Side-chain changes in a minibinder designed against a sigma-70 factor

The target was a sigma-70 family protein from Actinomycetota, one of the factors that direct bacterial RNA polymerase to promoters. Its site was largely helical, with aliphatic and aromatic side chains lying among charged ones.

Target sequence: MEPVAPPSIEELYREHYRSLVRLASLLVDDVATCEEIVQDAFVALHRRGLDGIEAVRLPAYLRSAVLNGARSQLRRRQVRRRLAPAPDPTSAPAPDAAPLLGPDRQAVLDAVRALPDRQRDVVVLRYWMDLGEAEIAATLDIAPGTVKTHARRGLDALAAHLEDLR

Starting minibinder, 66 residues: SPYLSFESLLEFVIKILRDMIKKIKKNDDEDEEEKKEKIKKIISVLRNFSKGGDEEIVEKAIKILL

Computed backbone of the complex, before any changes:
């Protein structure tokens, strides 16, 4: 791994690593995969280089790379589930883990993950990462008015899912 | 996972539900009984969130939302 120009990749890693892994963790359950997503985001920044990116824009770049990696992991896991062998019907019954996790905790995560990509990203960035509209717009490369629209639609979709949880 | 603690998930949900309640209260197209029913459903989601522990923290969060 090579040293980088100011701000250095090492300084960005130290400052942002935990928050970026936290971002990925809402979308992907496996911690090792979340860390891989974040490491890949830093590798991508290193390959691009820092020239032409204002320092204030680097967190948005990294968040965008992490969100793209998380989406790719969700798609890969869907393919893996289709290819996995069917459980043997004579083995232990399917886990009933929903009562162990609390039905509303897992159901909230499932509802968020099921949102359309832009609505999900806006909800996660606003409520999990506490970003304002301008920083969300910068992360997703969309207009601030579009952020408001995605947030409203995301909240409406979540409300519908949550009404079904009783 | 140290990143998905109960407290972190509760904070996430509370922020979402607060904005849902705010939107319901500002909706001029619904009467007060309709708003009350929607808010009751939101509150029941939070109460069910506490199953598995930490019920007192959830009840405090409900008081703040109302």
């Amino acid at each position: 791994m090579e040293p980088v120009a100011p701000p250095s990749i090492e300084e960005l890693y130290r400052e942002h690593y935990r928050s970026l892994v936290r971002l990925a963790s809402l979308l992907v359950d496996d911690v090792a995969t979340c860390e891989e997503i974040v490491q890949d985001a830093f590798v991508a920044l290193h390959r691009r280089g820092l020239d032409g990116i204002e320092a204030v824009r680097l967190p948005a770049y990294l968040r965008s790379a992490v969100l793209n990696g998380a989406r790719s992991q969700l798609r890969r896991r869907q393919v893996r589930r289709r290819l996995a062998p069917a459980p043997d019907p004579t083995s232990a019954p399917a886990p009933d883990a929903a009562p162990l996790l609390g039905p509303d905790r897992q159901a909230v995560l499932d509802a968020v993950r099921a949102l359309p990509d832009r609505q999900r990203d806006v909800v996660v960035l606003r409520y999990w990462m506490d970003l304002g509209e301008a920083e969300i717009a910068a992360t997703l490369d969309i207009a601030p008015g579009t952020v408001k629209t995605h947030a409203r639609r995301g909240l409406d979709a979540l409300a519908a899912h949550l009404e079904d949880l009783r | 996972s140290p990143y998905l603690s109960f407290e972190s998930l509760l904070e996430f949900v509370i922020k979402i539900l607060r904005d849902m309640i705010k939107k319901i209260k500002k909706n001029d197209d619904e009467d007060e009984e309709e708003k009350k029913e929607k808010i009751k459903k939101i509150i029941s989601v939070l109460r069910n969130f506490s199953k598995g522990g930490d019920e007192e923290i959830v009840e405090k969060a409900i008081k703040i939302l109302l």

All structures and binding outcomes here came from computation rather than experiment. Each candidate was made from the baseline, the best design up to that point, and compared with it. Changes always refer to binder residues.

Ser8→Ala with Lys15→Arg gave a predicted binder about equal to the starting design, which remained the baseline. In helix 1, alanine touched target Trp128 as serine had, suggesting that the hydroxyl was dispensable. Arginine preserved the positive charge and the salt bridge to target Asp130, and added a hydrogen bond to the backbone of target Tyr127 without evident benefit.

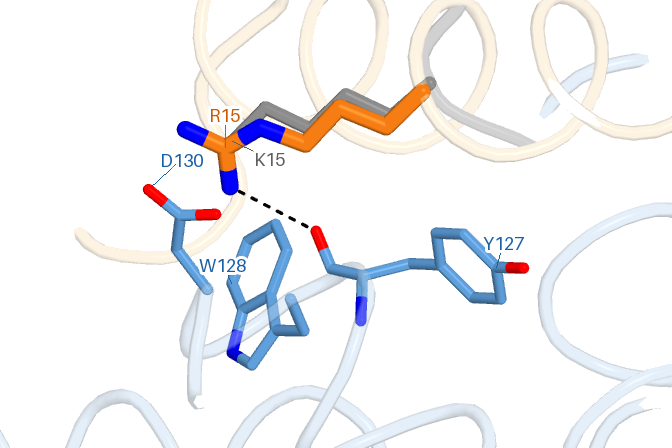
Lys15→Arg beside target Tyr127, Trp128 and Asp130, with the old side chain gray, the new one orange and target residues blue. These views use one predicted model apiece and draw its polar contacts as dashes; only those that persist from model to model count as bonds in the text.

Tyr3→Phe, Leu9→Ile and Val13→Leu produced a better predicted binder. In the N-terminal loop, Phe3 retained tyrosine's contacts with target Val21, Arg22 and Ser25 and added Arg18. In helix 1, Ile9 reached target Arg105 and Val108 as well as Trp128, while the longer Leu13 rested against target Val108, which valine had only grazed. Fuller nonpolar coverage there may have outweighed the loss of binder Phe49's backbone hydrogen bond to target Arg105, although no change was isolated. All three were carried into the new baseline.

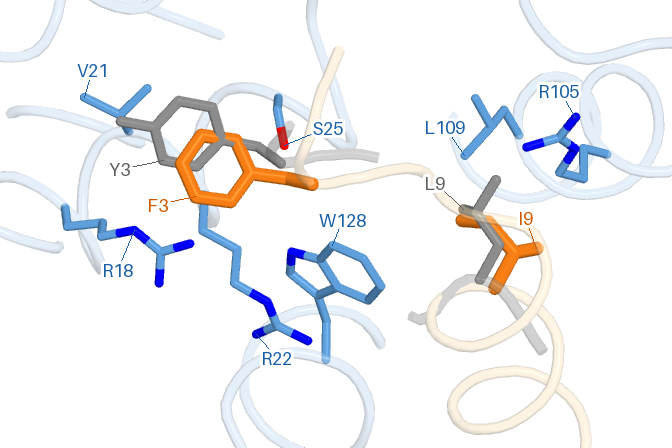
Tyr3→Phe and Leu9→Ile with target Arg18, Val21, Arg22, Ser25, Arg105 and Trp128.

The candidate carrying Ser1→Asp and Leu13→Val was a poorer predicted binder. Aspartate at the N-terminus made firmer contact with target Val31. Valine still reached target Val108, but binder Ile9 no longer did. This was consistent with leucine supporting that nonpolar cluster, though the added charge could also have mattered.

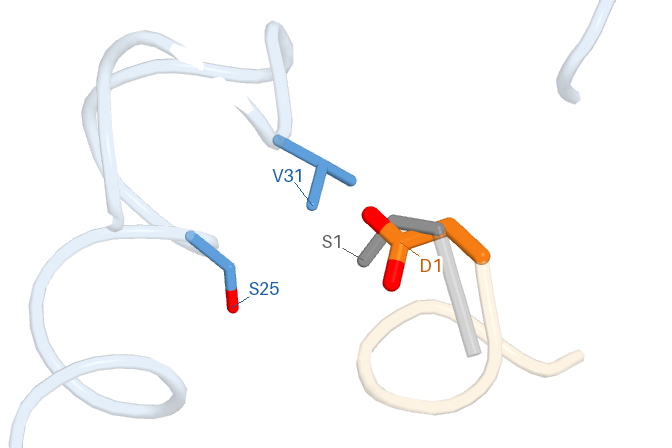
Ser1→Asp near target Ser25 and Val31.

With Leu4→Ile, Ser8→Arg and Asn48→Tyr, predicted binding was poorer. Loop residue 4 kept its nonpolar partners but lost its backbone hydrogen bond to target Arg105. Arg8 brought a positive charge close to target Arg22, a plausible source of repulsion. In helix 2, Tyr48 gained a hydrogen bond to target Asp104, which did not rescue the combination.

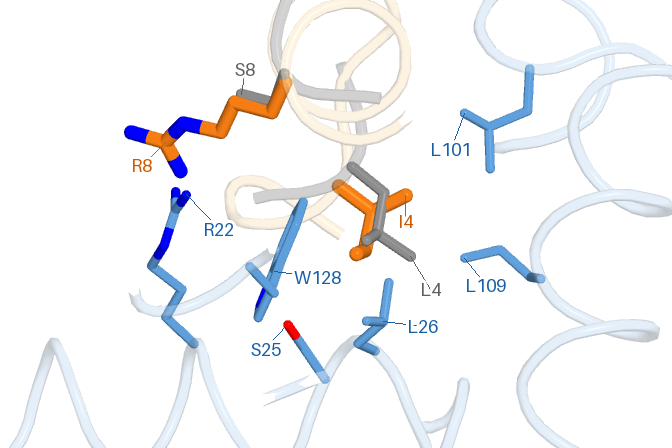
Leu4→Ile and Ser8→Arg among target Arg22, Ser25, Leu26, Leu101 and Trp128.

Phe3→Trp and Phe49→Leu made a poorer predicted binder. The larger ring at position 3 found no additional partners. In helix 2, Leu49 stayed against target Asp104 and Arg105 but lost Val108, as did binder Ile9 and Phe12. Reduced coverage of that valine was a possible cause.

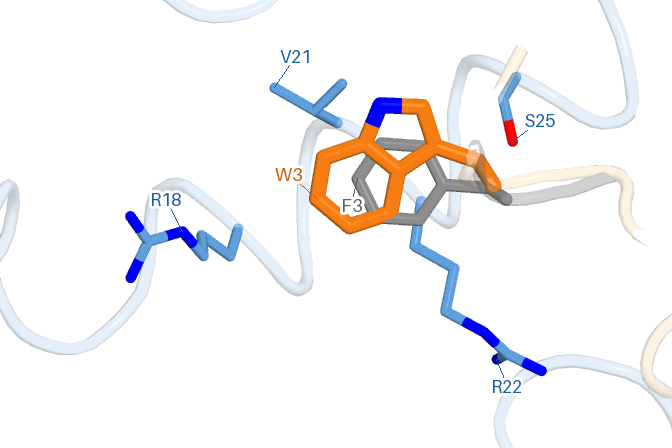
Phe3→Trp beside target Arg18, Val21, Arg22 and Ser25.

Combining Phe3→Tyr, Phe6→Asp and Ser8→Tyr yielded a poorer predicted binder. Tyr3 lost target Arg18 and Ser25, while Tyr8 simply maintained the contact with target Trp128. Asp6, in helix 1, formed backbone-mediated hydrogen bonds with target Gly102 and Arg105, but binder Leu4 lost its own bond to that arginine. The looser N-terminal loop may have cost more than the new bonds supplied.

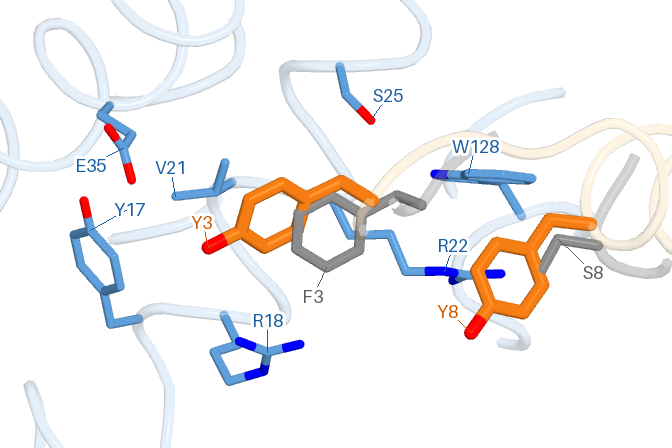
Phe3→Tyr and Ser8→Tyr with target Arg18, Val21, Arg22, Ser25 and Trp128.

Leu4→Thr, Phe6→Glu and Val45→Trp resulted in a poorer predicted binder. Small, polar threonine touched only target Ser25, giving up Leu26, Leu101, Trp128 and the backbone bond to Arg105. Glu6 formed a salt bridge with target Arg105, and Trp45 in helix 2 met target Leu162 just as valine had. Further salt bridges appeared elsewhere, suggesting that charge pairing could not replace leucine's nonpolar fit.

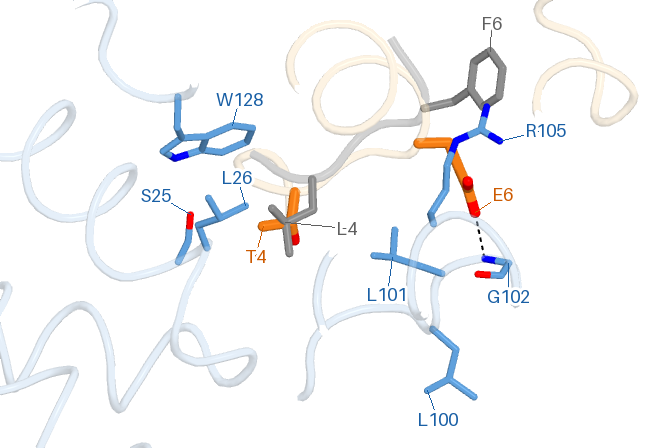
Leu4→Thr and Phe6→Glu among target Ser25, Leu26, Leu101, Gly102, Arg105 and Trp128.

After Phe3→Ser, Phe6→Trp and Ser8→Phe, the design was a poorer predicted binder than the baseline. Serine abandoned the target helix from Arg18 to Ser25, where a flat ring could lie against valine and the hydrocarbon portions of the arginines. Trp6 leaned on target Arg105 and Phe8 on target Trp128, but these added rings apparently did not compensate.

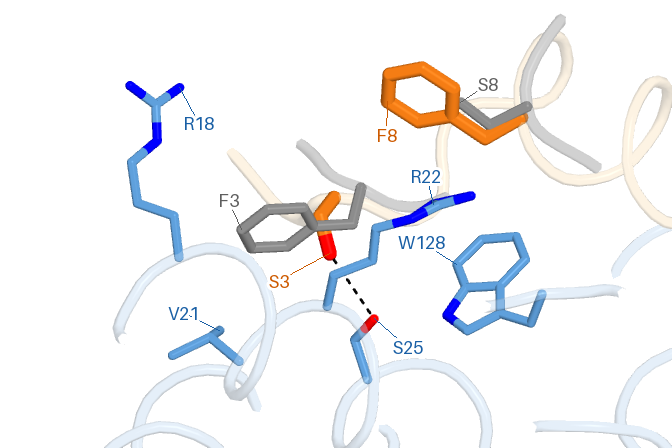
Phe3→Ser and Ser8→Phe near target Arg18, Val21, Arg22, Ser25 and Trp128.

Ile9→Val, Phe12→Val and Lys41→Leu gave a much poorer predicted binder. Val9 had no persistent target contact. Phe12, in helix 1, had spanned target Leu26, Val108, Val112, Tyr127 and Trp128, whereas valine reached only the aromatic residues. Shrinking both side chains probably left the nonpolar center underfilled, despite Leu41 in helix 2 meeting target Glu163 and Arg166.

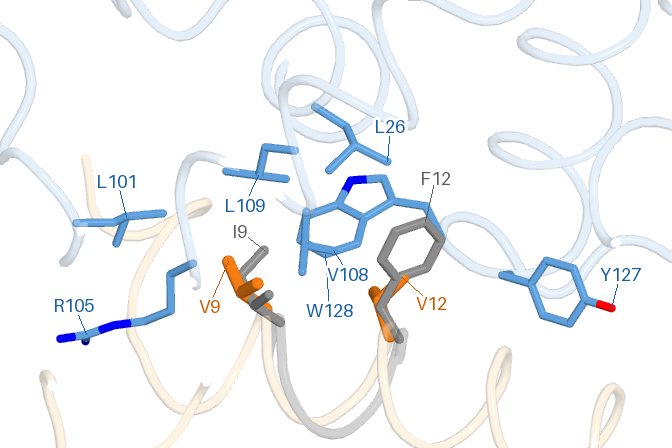
Phe12→Val and Ile9→Val with target Leu26, Arg105, Val108, Tyr127 and Trp128.

The candidate with Leu13→His, Ile16→Val and Phe49→Leu was a far poorer predicted binder. Histidine placed a polar ring against the nonpolar target Val108, which residue 49 no longer reached. In helix 1, the shorter Val16 kept target Tyr127 but lost Leu155 and Leu158. Each change could have weakened the hydrophobic interface, and their shares could not be separated.

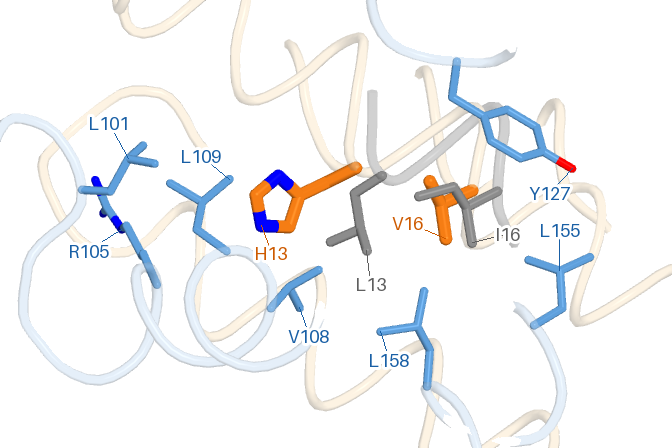
Ile16→Val and Leu13→His beside target Val108, Tyr127, Leu155 and Leu158.

Asp19→Glu together with Phe49→Met led to poorer predicted binding. Asp19, in helix 1, had made a salt bridge to target Arg126 and a hydrogen bond to target Tyr127. Glutamate lost both despite its identical charge, suggesting that side-chain length mattered. Flexible Met49 retained target Asp104 but lost Arg105 and Val108, offering a second explanation.

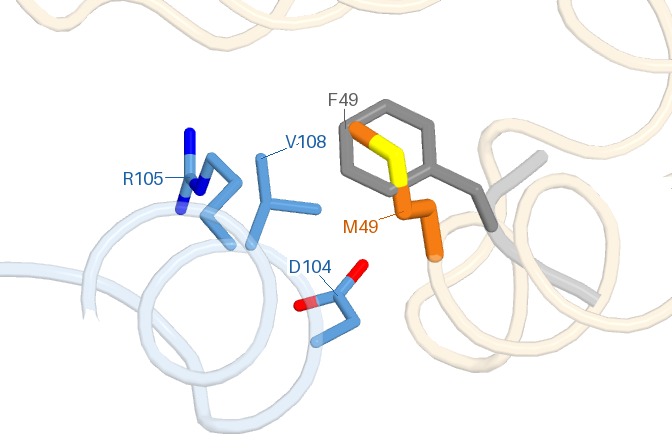
Phe49→Met near target Asp104, Arg105 and Val108.

Phe6→Leu, Met20→Pro and Phe49→Tyr produced a poorer predicted binder. Residue 6 still only brushed target Arg105. Pro20 lost target Leu158 and, lacking a backbone amide hydrogen, may have disturbed helix 1. Tyr49 kept target Val108 and hydrogen-bonded with Arg105, but binder Leu4 and Ile9 lost their interactions with that arginine.

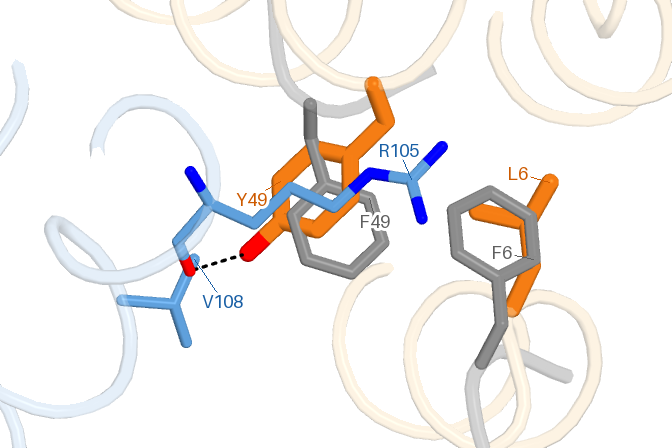
Phe49→Tyr and Phe6→Leu beside target Arg105 and Val108, with the old binder overlaid on the new pose.

With Phe3→Leu, Phe12→Ile and Leu13→Ile, the candidate became a much poorer predicted binder. It could not be placed reliably on the target, so no new contacts were available to explain the result. Removing the rings that had covered target Val21 and the patch around target Trp128 may have spoiled the fit, even though every replacement was hydrophobic.

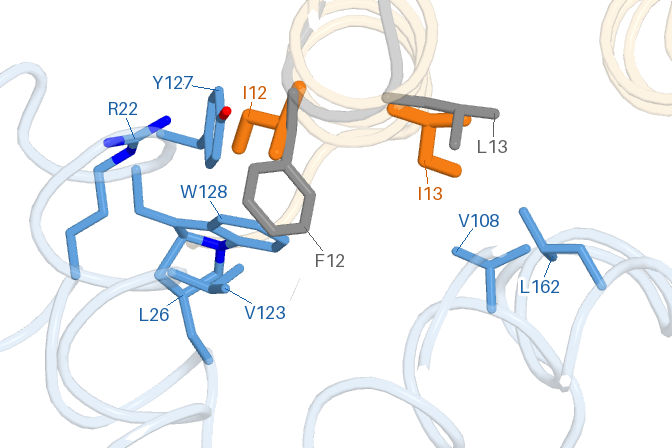
Phe12→Ile and Leu13→Ile with target Leu26, Val108, Val123, Tyr127 and Trp128.

Ser50→Leu and Ile62→Thr made a better predicted binder, and both were carried into the new baseline. Neither position 50 in helix 2 nor position 62 in helix 3 consistently touched the target, before or after. The contacts therefore did not explain the gain, and an effect on the binder's own fold remained only a possibility.

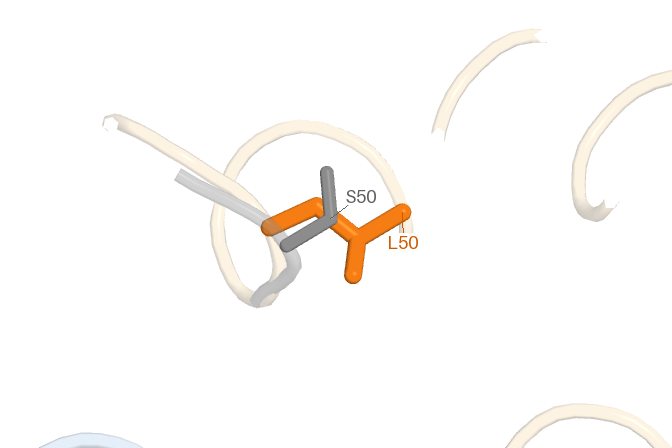
Ser50→Leu, with no target residue near enough to be drawn.

Pro2→Glu, Met20→Ile and Ser44→Asp left predicted binding essentially unchanged, and the baseline was retained. Glu2, in the loop, gained a salt bridge to target Arg18. Ile20 kept target Leu155 and Ala159 but lacked methionine's reach to Leu158, while residue 44 in helix 2 stayed off the interface. The gain and loss may have cancelled, or both may have been minor.

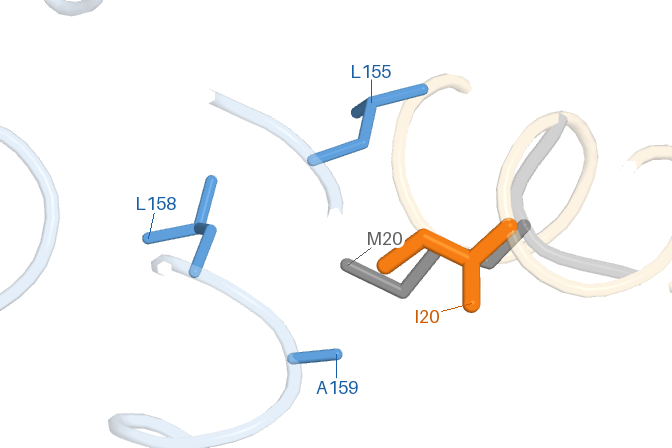
Met20→Ile beside target Leu155, Leu158 and Ala159.

The combination of Leu4→Phe, Phe6→Leu and Lys41→Glu was a poorer predicted binder. Phe4 kept target Leu26 and gained Ser25 and Leu109, but lost Leu101, Trp128 and the backbone bond to Arg105. Leu6 settled against target Arg105, while binder Ile9 and Phe12 both lost target Val108. Glu41 also put a negative charge near target Glu163, so either altered packing or repulsion could have contributed.

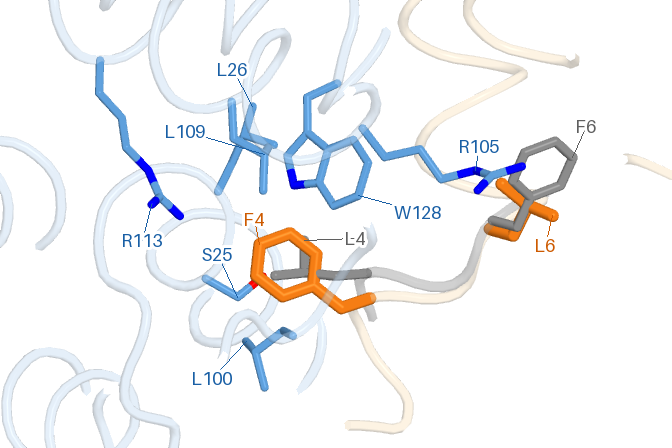
Leu4→Phe and Phe6→Leu among target Ser25, Leu26, Arg105, Leu109 and Trp128.

Pro2→Glu, Met20→Ile and Lys23→Gln gave a predicted binder comparable to the baseline and were not carried forward. Glu2 again paired with target Arg18, and Ile20 again lost target Leu158. In helix 1, Gln23 replaced the salt bridge to target Asp156 with a hydrogen bond and touched target Arg152 and Leu155, suggesting that a neutral polar residue could serve there.

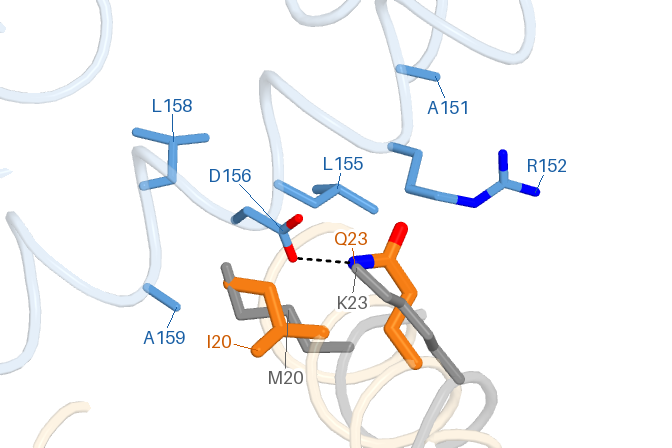
Met20→Ile and Lys23→Gln with target Arg152, Leu155, Asp156, Leu158 and Ala159.

The best design overall carried Tyr3→Phe, Leu9→Ile, Val13→Leu, Ser50→Leu and Ile62→Thr. It was a better predicted binder than the starting design, with a confidently modelled interface.

Final sequence: SPFLSFESILEFLIKILRDMIKKIKKNDDEDEEEKKEKIKKIISVLRNFLKGGDEEIVEKATKILL

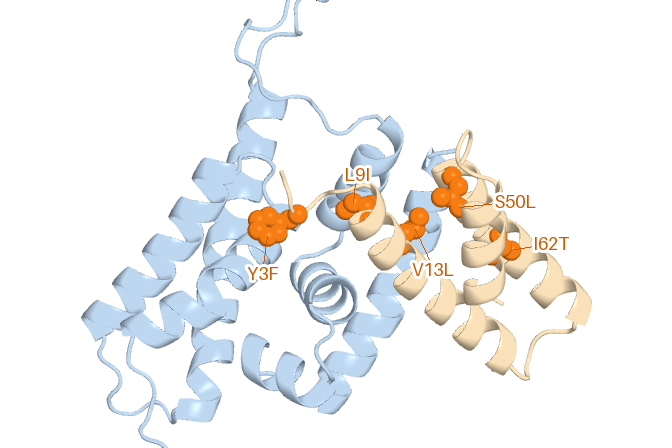
The whole final complex, with the target pale blue, the binder pale orange and side chains that differ from the start shown as orange spheres.

Because changes came in groups, the preferences at individual positions were inferences. The predictions favored a closely fitted hydrophobic face, with binder Phe12 spanning target Leu26, Val108, Val112, Tyr127 and Trp128, and binder Ile9, Leu13 and Phe49 surrounding target Val108. In the binder's loop, they favored Phe3 against the target helix bearing Val21, and Leu4 against target Leu26, Leu101 and Trp128. Binder Ile16, Met20 and Val45 extended the nonpolar face along the target helix from Leu155 to Leu162. Away from the interface, binder Leu50 and Thr62 were favored as a pair.

Among the binder's polar residues, the predictions favored a short acid at position 19 beside target Tyr127, and accepted lysine or arginine at 15 opposite target Asp130 and lysine or glutamine at 23 opposite target Asp156. A small residue sufficed at binder position 8. They disfavored combinations that shrank the central hydrophobic side chains or made them polar, replaced binder Phe3, Leu4 or Phe49, put proline in helix 1, or brought like charges near target Arg22 or Glu163. Added hydrogen bonds and salt bridges did not improve predicted binding when that nonpolar fit was given up.